User: Which surface of the target does this nanobody cover? The target is a RelE/ParE family toxin of a type II toxin-antitoxin system, from an unclassified alphaproteobacterium.

Target sequence: MTSVRWTHSARRDYRNVLEWLNDRNPTAATRTADRIDDRLALLARMPQMGRSGRVEGTRELVISRTRYLVVYRFEETTDQILIVRLLHGAQRWPPG

Starting nanobody: EVQLVESGGGLVQAGGSLRLFCAASGFTVSGLNMAWLRQAPGKRREWVALISSDDSTYYADSVKDRFTISRDNAKNTVSLQMNSLKPEDTAIYFCARITRSGGLLWGQGTQVTVSS

This is the structural model for those sequences.
Amino acid sequence: MTSVRWTHSARRDYRNVLEWLNDRNPTAATRTADRIDDRLALLARMPQMGRSGRVEGTRELVISRTRYLVVYRFEETTDQILIVRLLHGAQRWPPG
Amino acid sequence: EVQLVESGGGLVQAGGSLRLFCAASGFTVSGLNMAWLRQAPGKRREWVALISSDDSTYYADSVKDRFTISRDNAKNTVSLQMNSLKPEDTAIYFCARITRSGGLLWGQGTQVTVSS
């Protein structure tokens, strides 16, 4: 099974998303967390699941029924996934 | 008793089409993460296509735009439509259920052979 690691930025992205949602709608926060975790479990099985990313060397996985997008790299030689960012649809990517 | 049975494999010429079927018993395929994998001789089993719990579909780069995964809840089956087949698609194809923990339940597979 492919290992999944998170950049510091991606961990911060995830925390910020959940904090923002919990402040406004705790039920939506729980549902969003569950959807993200489910998709990441699938991604660990199917690393090519995401589309080719806008930044070279990355792939992008849309989290269905949410406005969130996971940006990741898949390193075939080490069988590792690195989660680079978790973005809301209104956020710029790549940064200017 | 939980079981997946694949069918529809066979010999086909390059450029041809084939449709695989996966019949589930002991559980319903509706709302589950289901996948097709394949294994060519001497190679590791590789992912081909996925239909997620919300019916979103995903494909390996090598089969994108040629293969289509779909679900038939009435017949309790998952299918894989394979178009524009290449000799590199020759493999045993397995249907799999992906559990919430990421585990796999899969069948015995069906052979697809694509001649040049």

Reply: It covers a helical face of the toxin that includes Asp38, Arg39, Leu42 and Arg45, along with Met46, Gln48, Met49 and Ser64 in loops and Arg59 and Leu61 in strands. The surface mixes hydrophobic and charged side chains. Numbering runs sequentially along each chain, without an antibody scheme. All the structures here, and every gain, loss or lack of change, are computed rather than measured.

User: Each mutant is built on the running best and compared with it, beginning with the starting nanobody. What does Leu50Ile do in CDR2?

Reply: It is predicted to bind about as well, so the running best stays the same. Leu50 rests against the target's Leu42 and Met49, while isoleucine keeps Leu42 and trades Met49 for Met46. The isomers probably cover this hydrophobic patch similarly well.

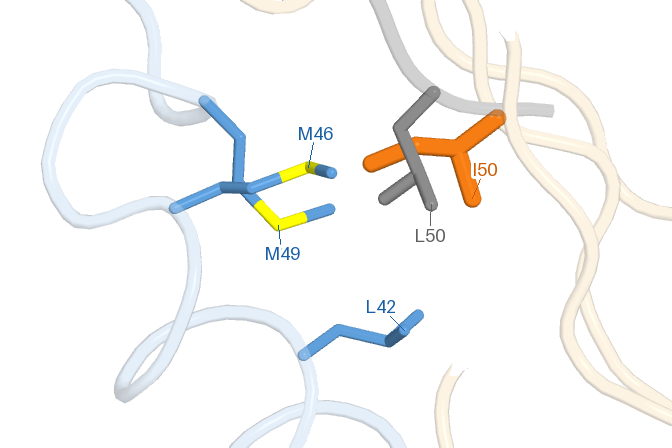
Leu50Ile, with the old side chain in gray, the new one in orange and the target's Leu42, Met46 and Met49 in blue. The close-ups each come from a single predicted structure, whose polar contacts are dashed; the description keeps to bonds found in a majority of the models.

User: What about Ser53Pro, in the same loop?

Reply: This mutant is a far poorer predicted binder and is dropped. Ser53 only grazes the target's Asp38 and Arg39, and with proline the complex cannot be modelled reliably. Proline restricts the backbone and lacks an amide hydrogen, so it may distort CDR2, though no contacts are available to confirm that.

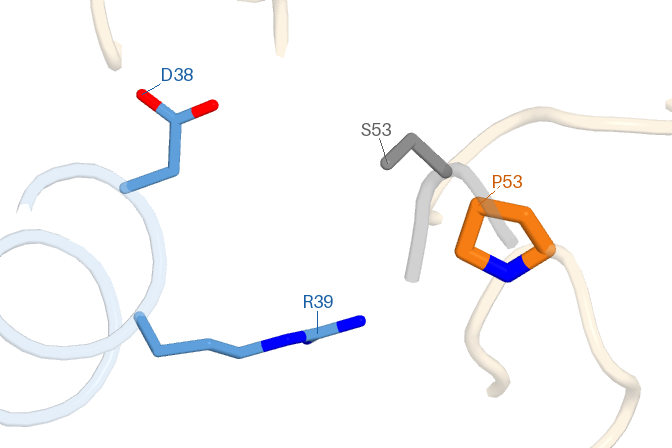
Ser53Pro beside the target's Asp38 and Arg39.

User: How does Asn33His in CDR1 fare?

Reply: It is predicted to bind much more tightly and becomes the running best. Asn33 lies against the target's Leu42. Histidine keeps that contact, and also leans on the target's Asp38 and forms a hydrogen bond with it. Its ring offers both a flat face and polar nitrogens, which plausibly suits a spot where a leucine and a carboxylate sit together.

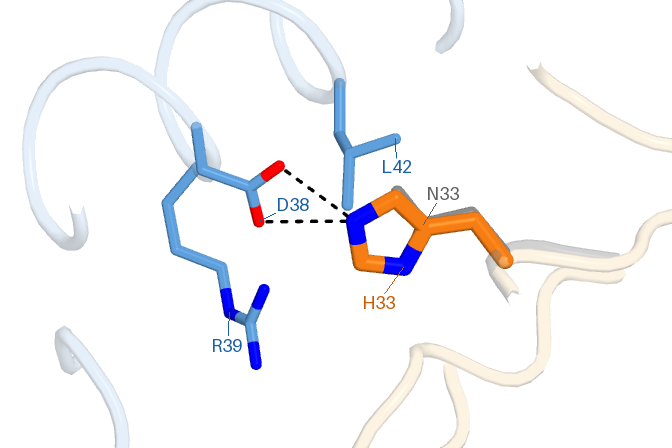
Asn33His with the target's Asp38, Arg39 and Leu42.

User: With His33 in place, what does Gly102Gln do in CDR3?

Reply: The predicted effect is neutral, and Gly102 stays. Both residues form a hydrogen bond to the target's Arg45 through their own backbone. That bond needs no side chain, and the glutamine adds no other contact.

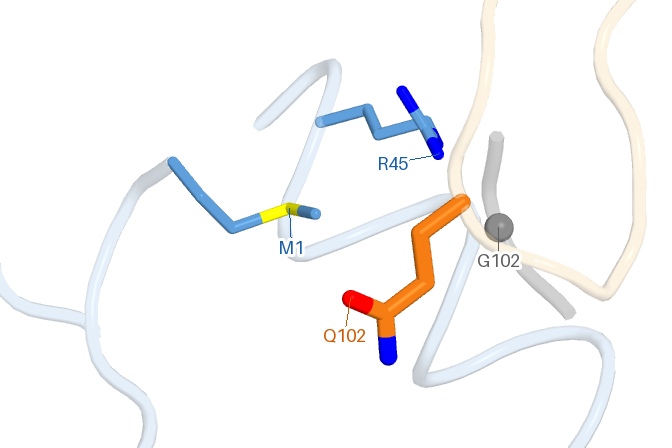
Gly102Gln with the target's Met1 and Arg45.

User: And Leu104Tyr, further along CDR3?

Reply: That mutation is computed to be unfavorable and is not kept. Leu104 sits against the target's Arg45. Tyrosine does too and adds a hydrogen bond to it, and the binder's Leu50 gains contact with the target's Met49. However, the binder's Ile98 loses the target's Leu42, so the bulky ring may disturb how CDR3 settles on the helix.

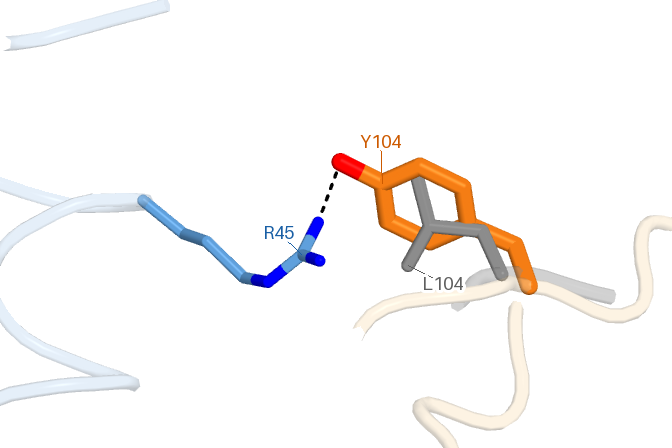
Leu104Tyr beside the target's Arg45.

User: What happens with Leu104Asp?

Reply: The mutant is a better predicted binder and takes over as the running best. Aspartate replaces the nonpolar contact with a salt bridge to the target's Arg45. The binder's Ile98 and the backbone of Thr99 also engage that arginine, and the binder's Arg100 pairs with the target's Asp34. Lost are the binder's Gly102 bond to Arg45 and a salt bridge from its Asp54 to the target's Arg65. A short, negative side chain seems to complement Arg45 better than leucine or tyrosine does.

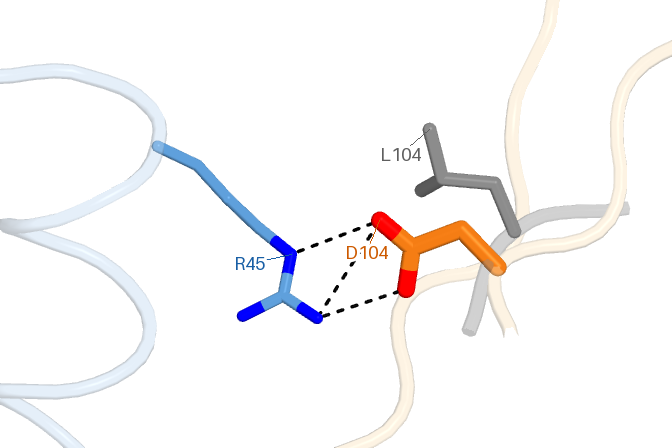
Leu104Asp beside the target's Arg45.

User: The running best now has His33 and Asp104. How does Ser52Asn in CDR2 compare?

Reply: It is predicted to bind more weakly, so serine stays. Either residue makes only glancing contact with the target's Arg39 and Leu42, and the contacts don't explain the decline. There may be little room for a larger side chain.

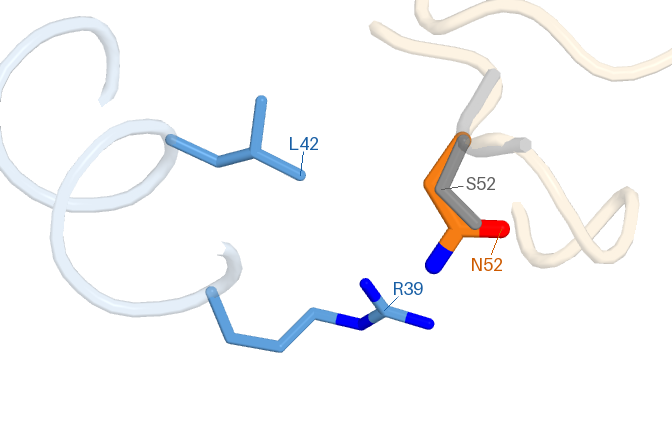
Ser52Asn near the target's Arg39 and Leu42.

User: What is the effect of Arg100Tyr in CDR3?

Reply: Predicted binding is essentially unchanged, and Arg100 remains. The arginine forms a salt bridge with the target's Asp34, bonds to its backbone, and lies along the target's Asp38 and Ala41. Tyrosine gives up Asp34, keeps Ala41 and forms a hydrogen bond to Asp38. Either the new bond compensates, or these contacts contribute little.

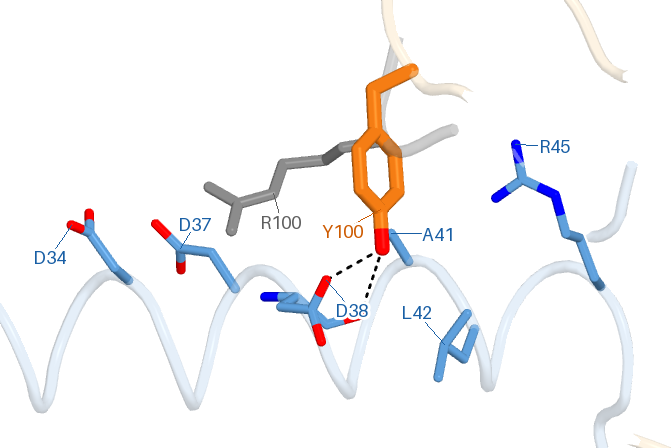
Arg100Tyr with the target's Asp34, Asp37, Asp38, Ala41, Leu42 and Arg45.

User: Back in CDR2, what does Leu50His do?

Reply: The predicted effect is strongly negative, and the mutation is discarded. In the running best, Leu50 nestles against the target's Leu42 and Met46. With histidine there is no dependable model of the complex, so any explanation is tentative, but a rigid, polar ring is probably a poor match for those nonpolar side chains.

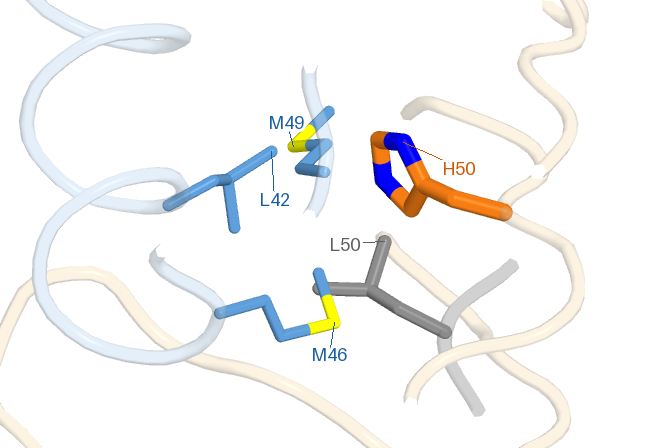
Leu50His with the target's Leu42, Met46 and Met49.

User: And Leu50Thr?

Reply: It is predicted to bind far worse, so leucine stays. Threonine still reaches the target's Met46 but loses Leu42. In the binder's framework, Trp47 shifts from the target's Arg45 toward Gln48 and Met49, and Asp61 lets go of Gln48. The binder's Asp54 gains a contact with the target's Arg65. Threonine branches like the tolerated isoleucine, so its smaller size and polar hydroxyl are the likelier problems.

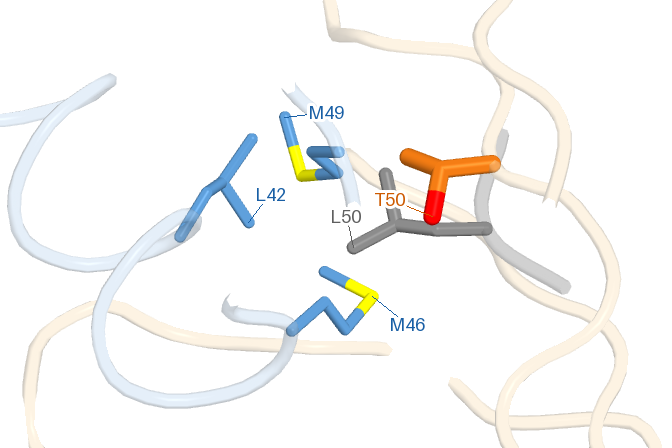
Leu50Thr with the target's Leu42, Met46 and Met49.

User: How does Ile98Trp in CDR3 turn out?

Reply: It is neither a better nor a poorer predicted binder, and Ile98 is retained. Isoleucine touches the target's Leu42 and Arg45, whereas tryptophan touches Arg45 and Met46. The binder's Trp47 moves from Arg45 to the target's Gln48 and Met49, and its Leu50 also picks up Met49. Meanwhile, the binder's Thr99 loses its bond to Arg45, and its Arg100 loses the target's Asp34. The larger ring appears to redistribute contacts without a net gain.

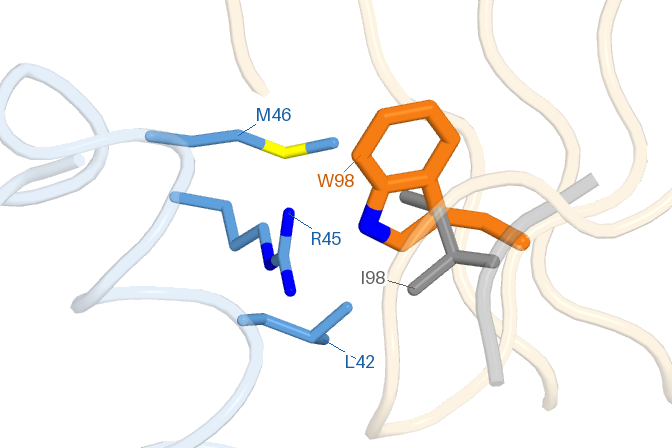
Ile98Trp with the target's Leu42, Arg45 and Met46.

User: What about the binder's Tyr59Phe, in CDR2?

Reply: The computed effect is negligible, leaving the running best as it is. Both rings only brush the target's Met46 and Gln48, so the tyrosine hydroxyl seems to do little at the interface.

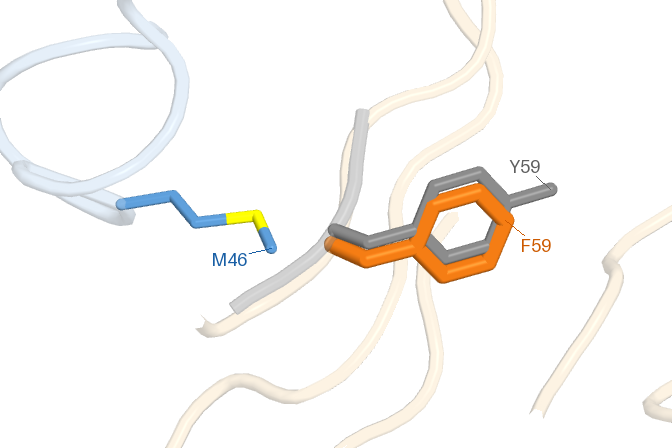
Tyr59Phe near the target's Met46.

User: What does Ser56Asp do in that loop?

Reply: This mutation is computed to be favorable and joins His33 and Asp104 in the running best. Ser56 has no persistent contact with the target. Aspartate forms salt bridges with the target's Arg39 and Arg65 and a hydrogen bond with its Ser64. The binder's nearby Asp54 gives up Ser64 and pairs with the target's Arg35 and Arg65, while the binder's Arg100 loses its pairing with the target's Asp34. The likely benefit is added negative charge facing a cluster of arginines.

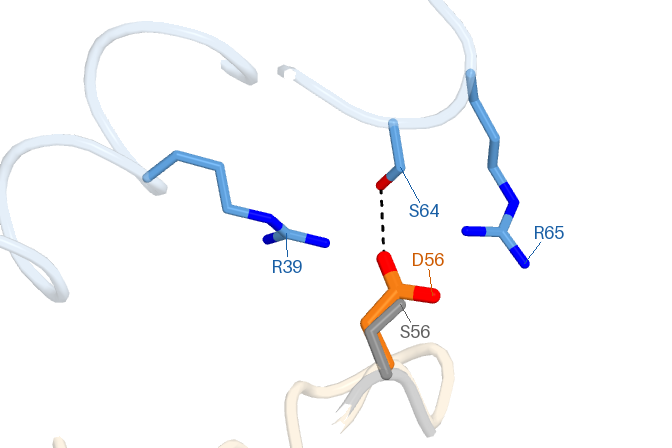
Ser56Asp with the target's Arg39, Ser64 and Arg65.

User: On that background, how does Ser52Trp fare?

Reply: It is predicted to bind much more weakly and is set aside. Serine just skims the target's Arg39, whereas tryptophan presses against Asp38, Arg39, Leu42 and Met49. The binder's Arg100 gains a salt bridge to Asp38, but its His33 no longer rests on that residue, and its Asp54 loses the target's Arg65. The ring seems to crowd out useful neighbors. Together with the asparagine result, this suggests that position 52 needs to be small.

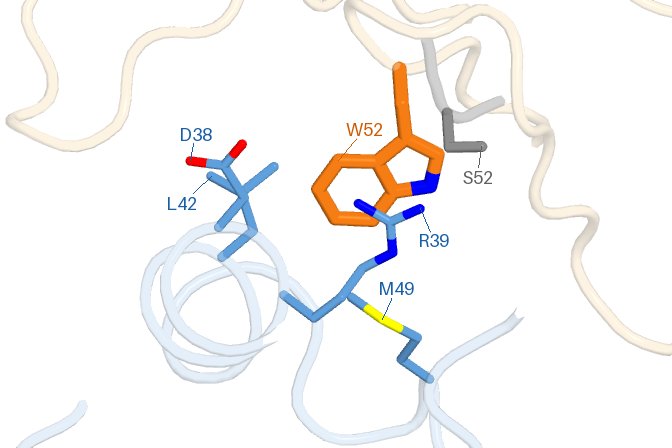
Ser52Trp with the target's Asp38, Arg39, Leu42 and Met49.

User: What happens with Arg100Lys?

Reply: The mutant is predicted to bind about equally well, so arginine stays. In this running best, Arg100 lies against the target's Asp37 and forms a salt bridge with it, while lysine holds no lasting contact. Arginine changes partners between models, and both replacements are neutral, so its salt bridge is probably dispensable.

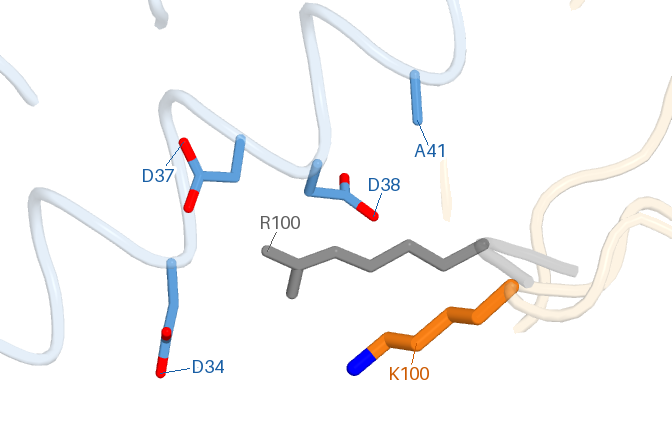
Arg100Lys with the target's Asp34, Asp37, Asp38 and Ala41.

User: And Leu50Phe?

Reply: It is computed to be highly unfavorable and is not carried forward. Phenylalanine touches the target's Leu42 and Met46, just as leucine does. Elsewhere, the binder's Asp56 loses its salt bridge to the target's Arg65, and the binder's Ile98 loses Leu42. The binder's Lys64 does move away from the like charge of the target's Arg59, evidently without compensating. The larger ring may force the surfaces out of alignment, so hydrophobicity alone seems insufficient here.

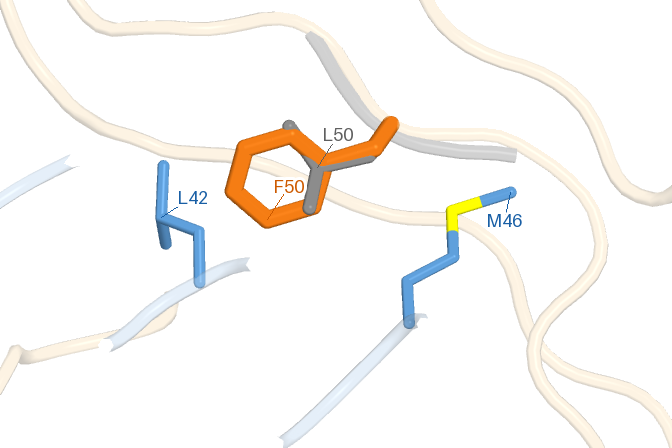
Leu50Phe with the target's Leu42 and Met46.

User: In CDR1, what does His33Gln do?

Reply: The predicted effect is negative, and histidine is kept. Glutamine still lies against the target's Asp38 and Leu42, but its hydrogen bond goes to the backbone of Asp38. The binder's Tyr58 gains contacts with the target's Arg39 and Leu42, and the backbone of its Asp54 bonds to the target's Arg65. On the framework side, Trp47 loses Met46 and its bond to the Arg45 backbone, and Asp61 loses its bond to Gln48. The flexible amide may position the binder less well than the ring.

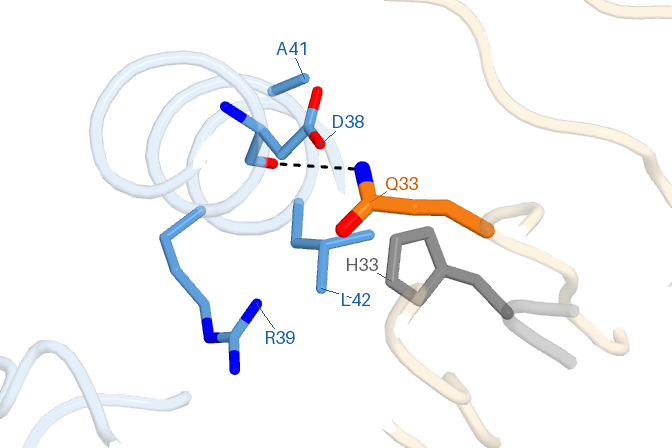
His33Gln with the target's Asp38, Arg39, Ala41 and Leu42.

User: What about His33Asn, which restores the starting residue?

Reply: This mutant is predicted to bind worse, so His33 stays. Asparagine touches the target's Leu42 and here forms a hydrogen bond to Asp38, but it lacks histidine's close packing against Asp38. The binder's Asp56 also loses its salt bridge to the target's Arg65. A hydrogen bond alone therefore seems not to account for histidine's advantage, and the shape of the ring probably matters too.

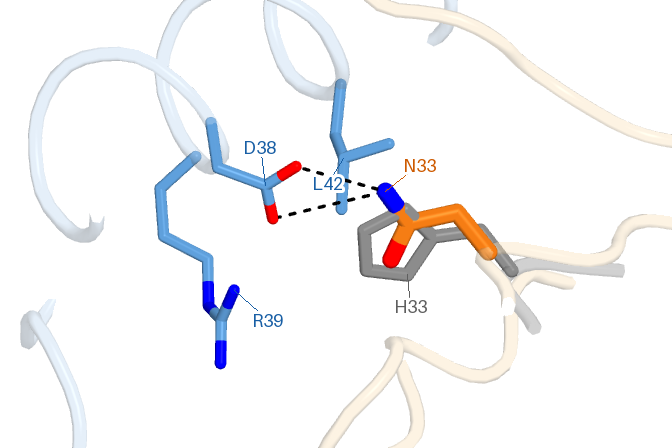
His33Asn with the target's Asp38, Arg39 and Leu42.

User: Which design is best overall, and what does this target want from a binder?

Reply: The best design carries Asn33His, Ser56Asp and Leu104Asp. It is predicted to bind far more tightly than the starting nanobody, and its interface is modelled with confidence.

Final sequence: EVQLVESGGGLVQAGGSLRLFCAASGFTVSGLHMAWLRQAPGKRREWVALISSDDDTYYADSVKDRFTISRDNAKNTVSLQMNSLKPEDTAIYFCARITRSGGDLWGQGTQVTVSS

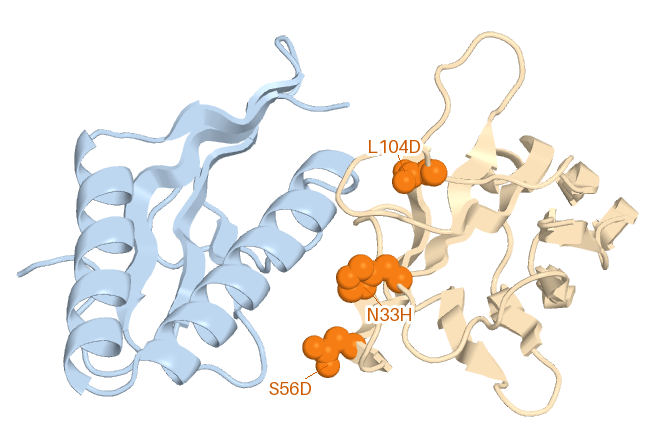
The whole final complex, with the target in pale blue, the binder in pale orange and the side chains that differ from the start as orange spheres.

The predictions favor a closely fitted hydrophobic center with acidic residues around it. At the center, binder position 50 needs a medium-sized aliphatic side chain, leucine or isoleucine, against the target's Leu42 and Met46. Position 33 does best with histidine, which spans the target's Leu42 and Asp38. Around them, aspartate is favored at 104, facing the target's Arg45, and at 56, where it joins Asp54 in facing the target's Arg39 and Arg65.

The binder's Trp47, Asp54, Tyr58 and Asp61 also form part of the modelled interface, although no mutant tests them. Binder positions 59, 98, 100 and 102 tolerate the replacements tried, with no predicted gain.

The predictions argue against polar or aromatic residues at binder position 50, larger side chains at 52, proline at 53, amides in place of His33 and tyrosine at 104. On this surface they favor matching charge and shape over bulk that adds contacts at its neighbors' expense.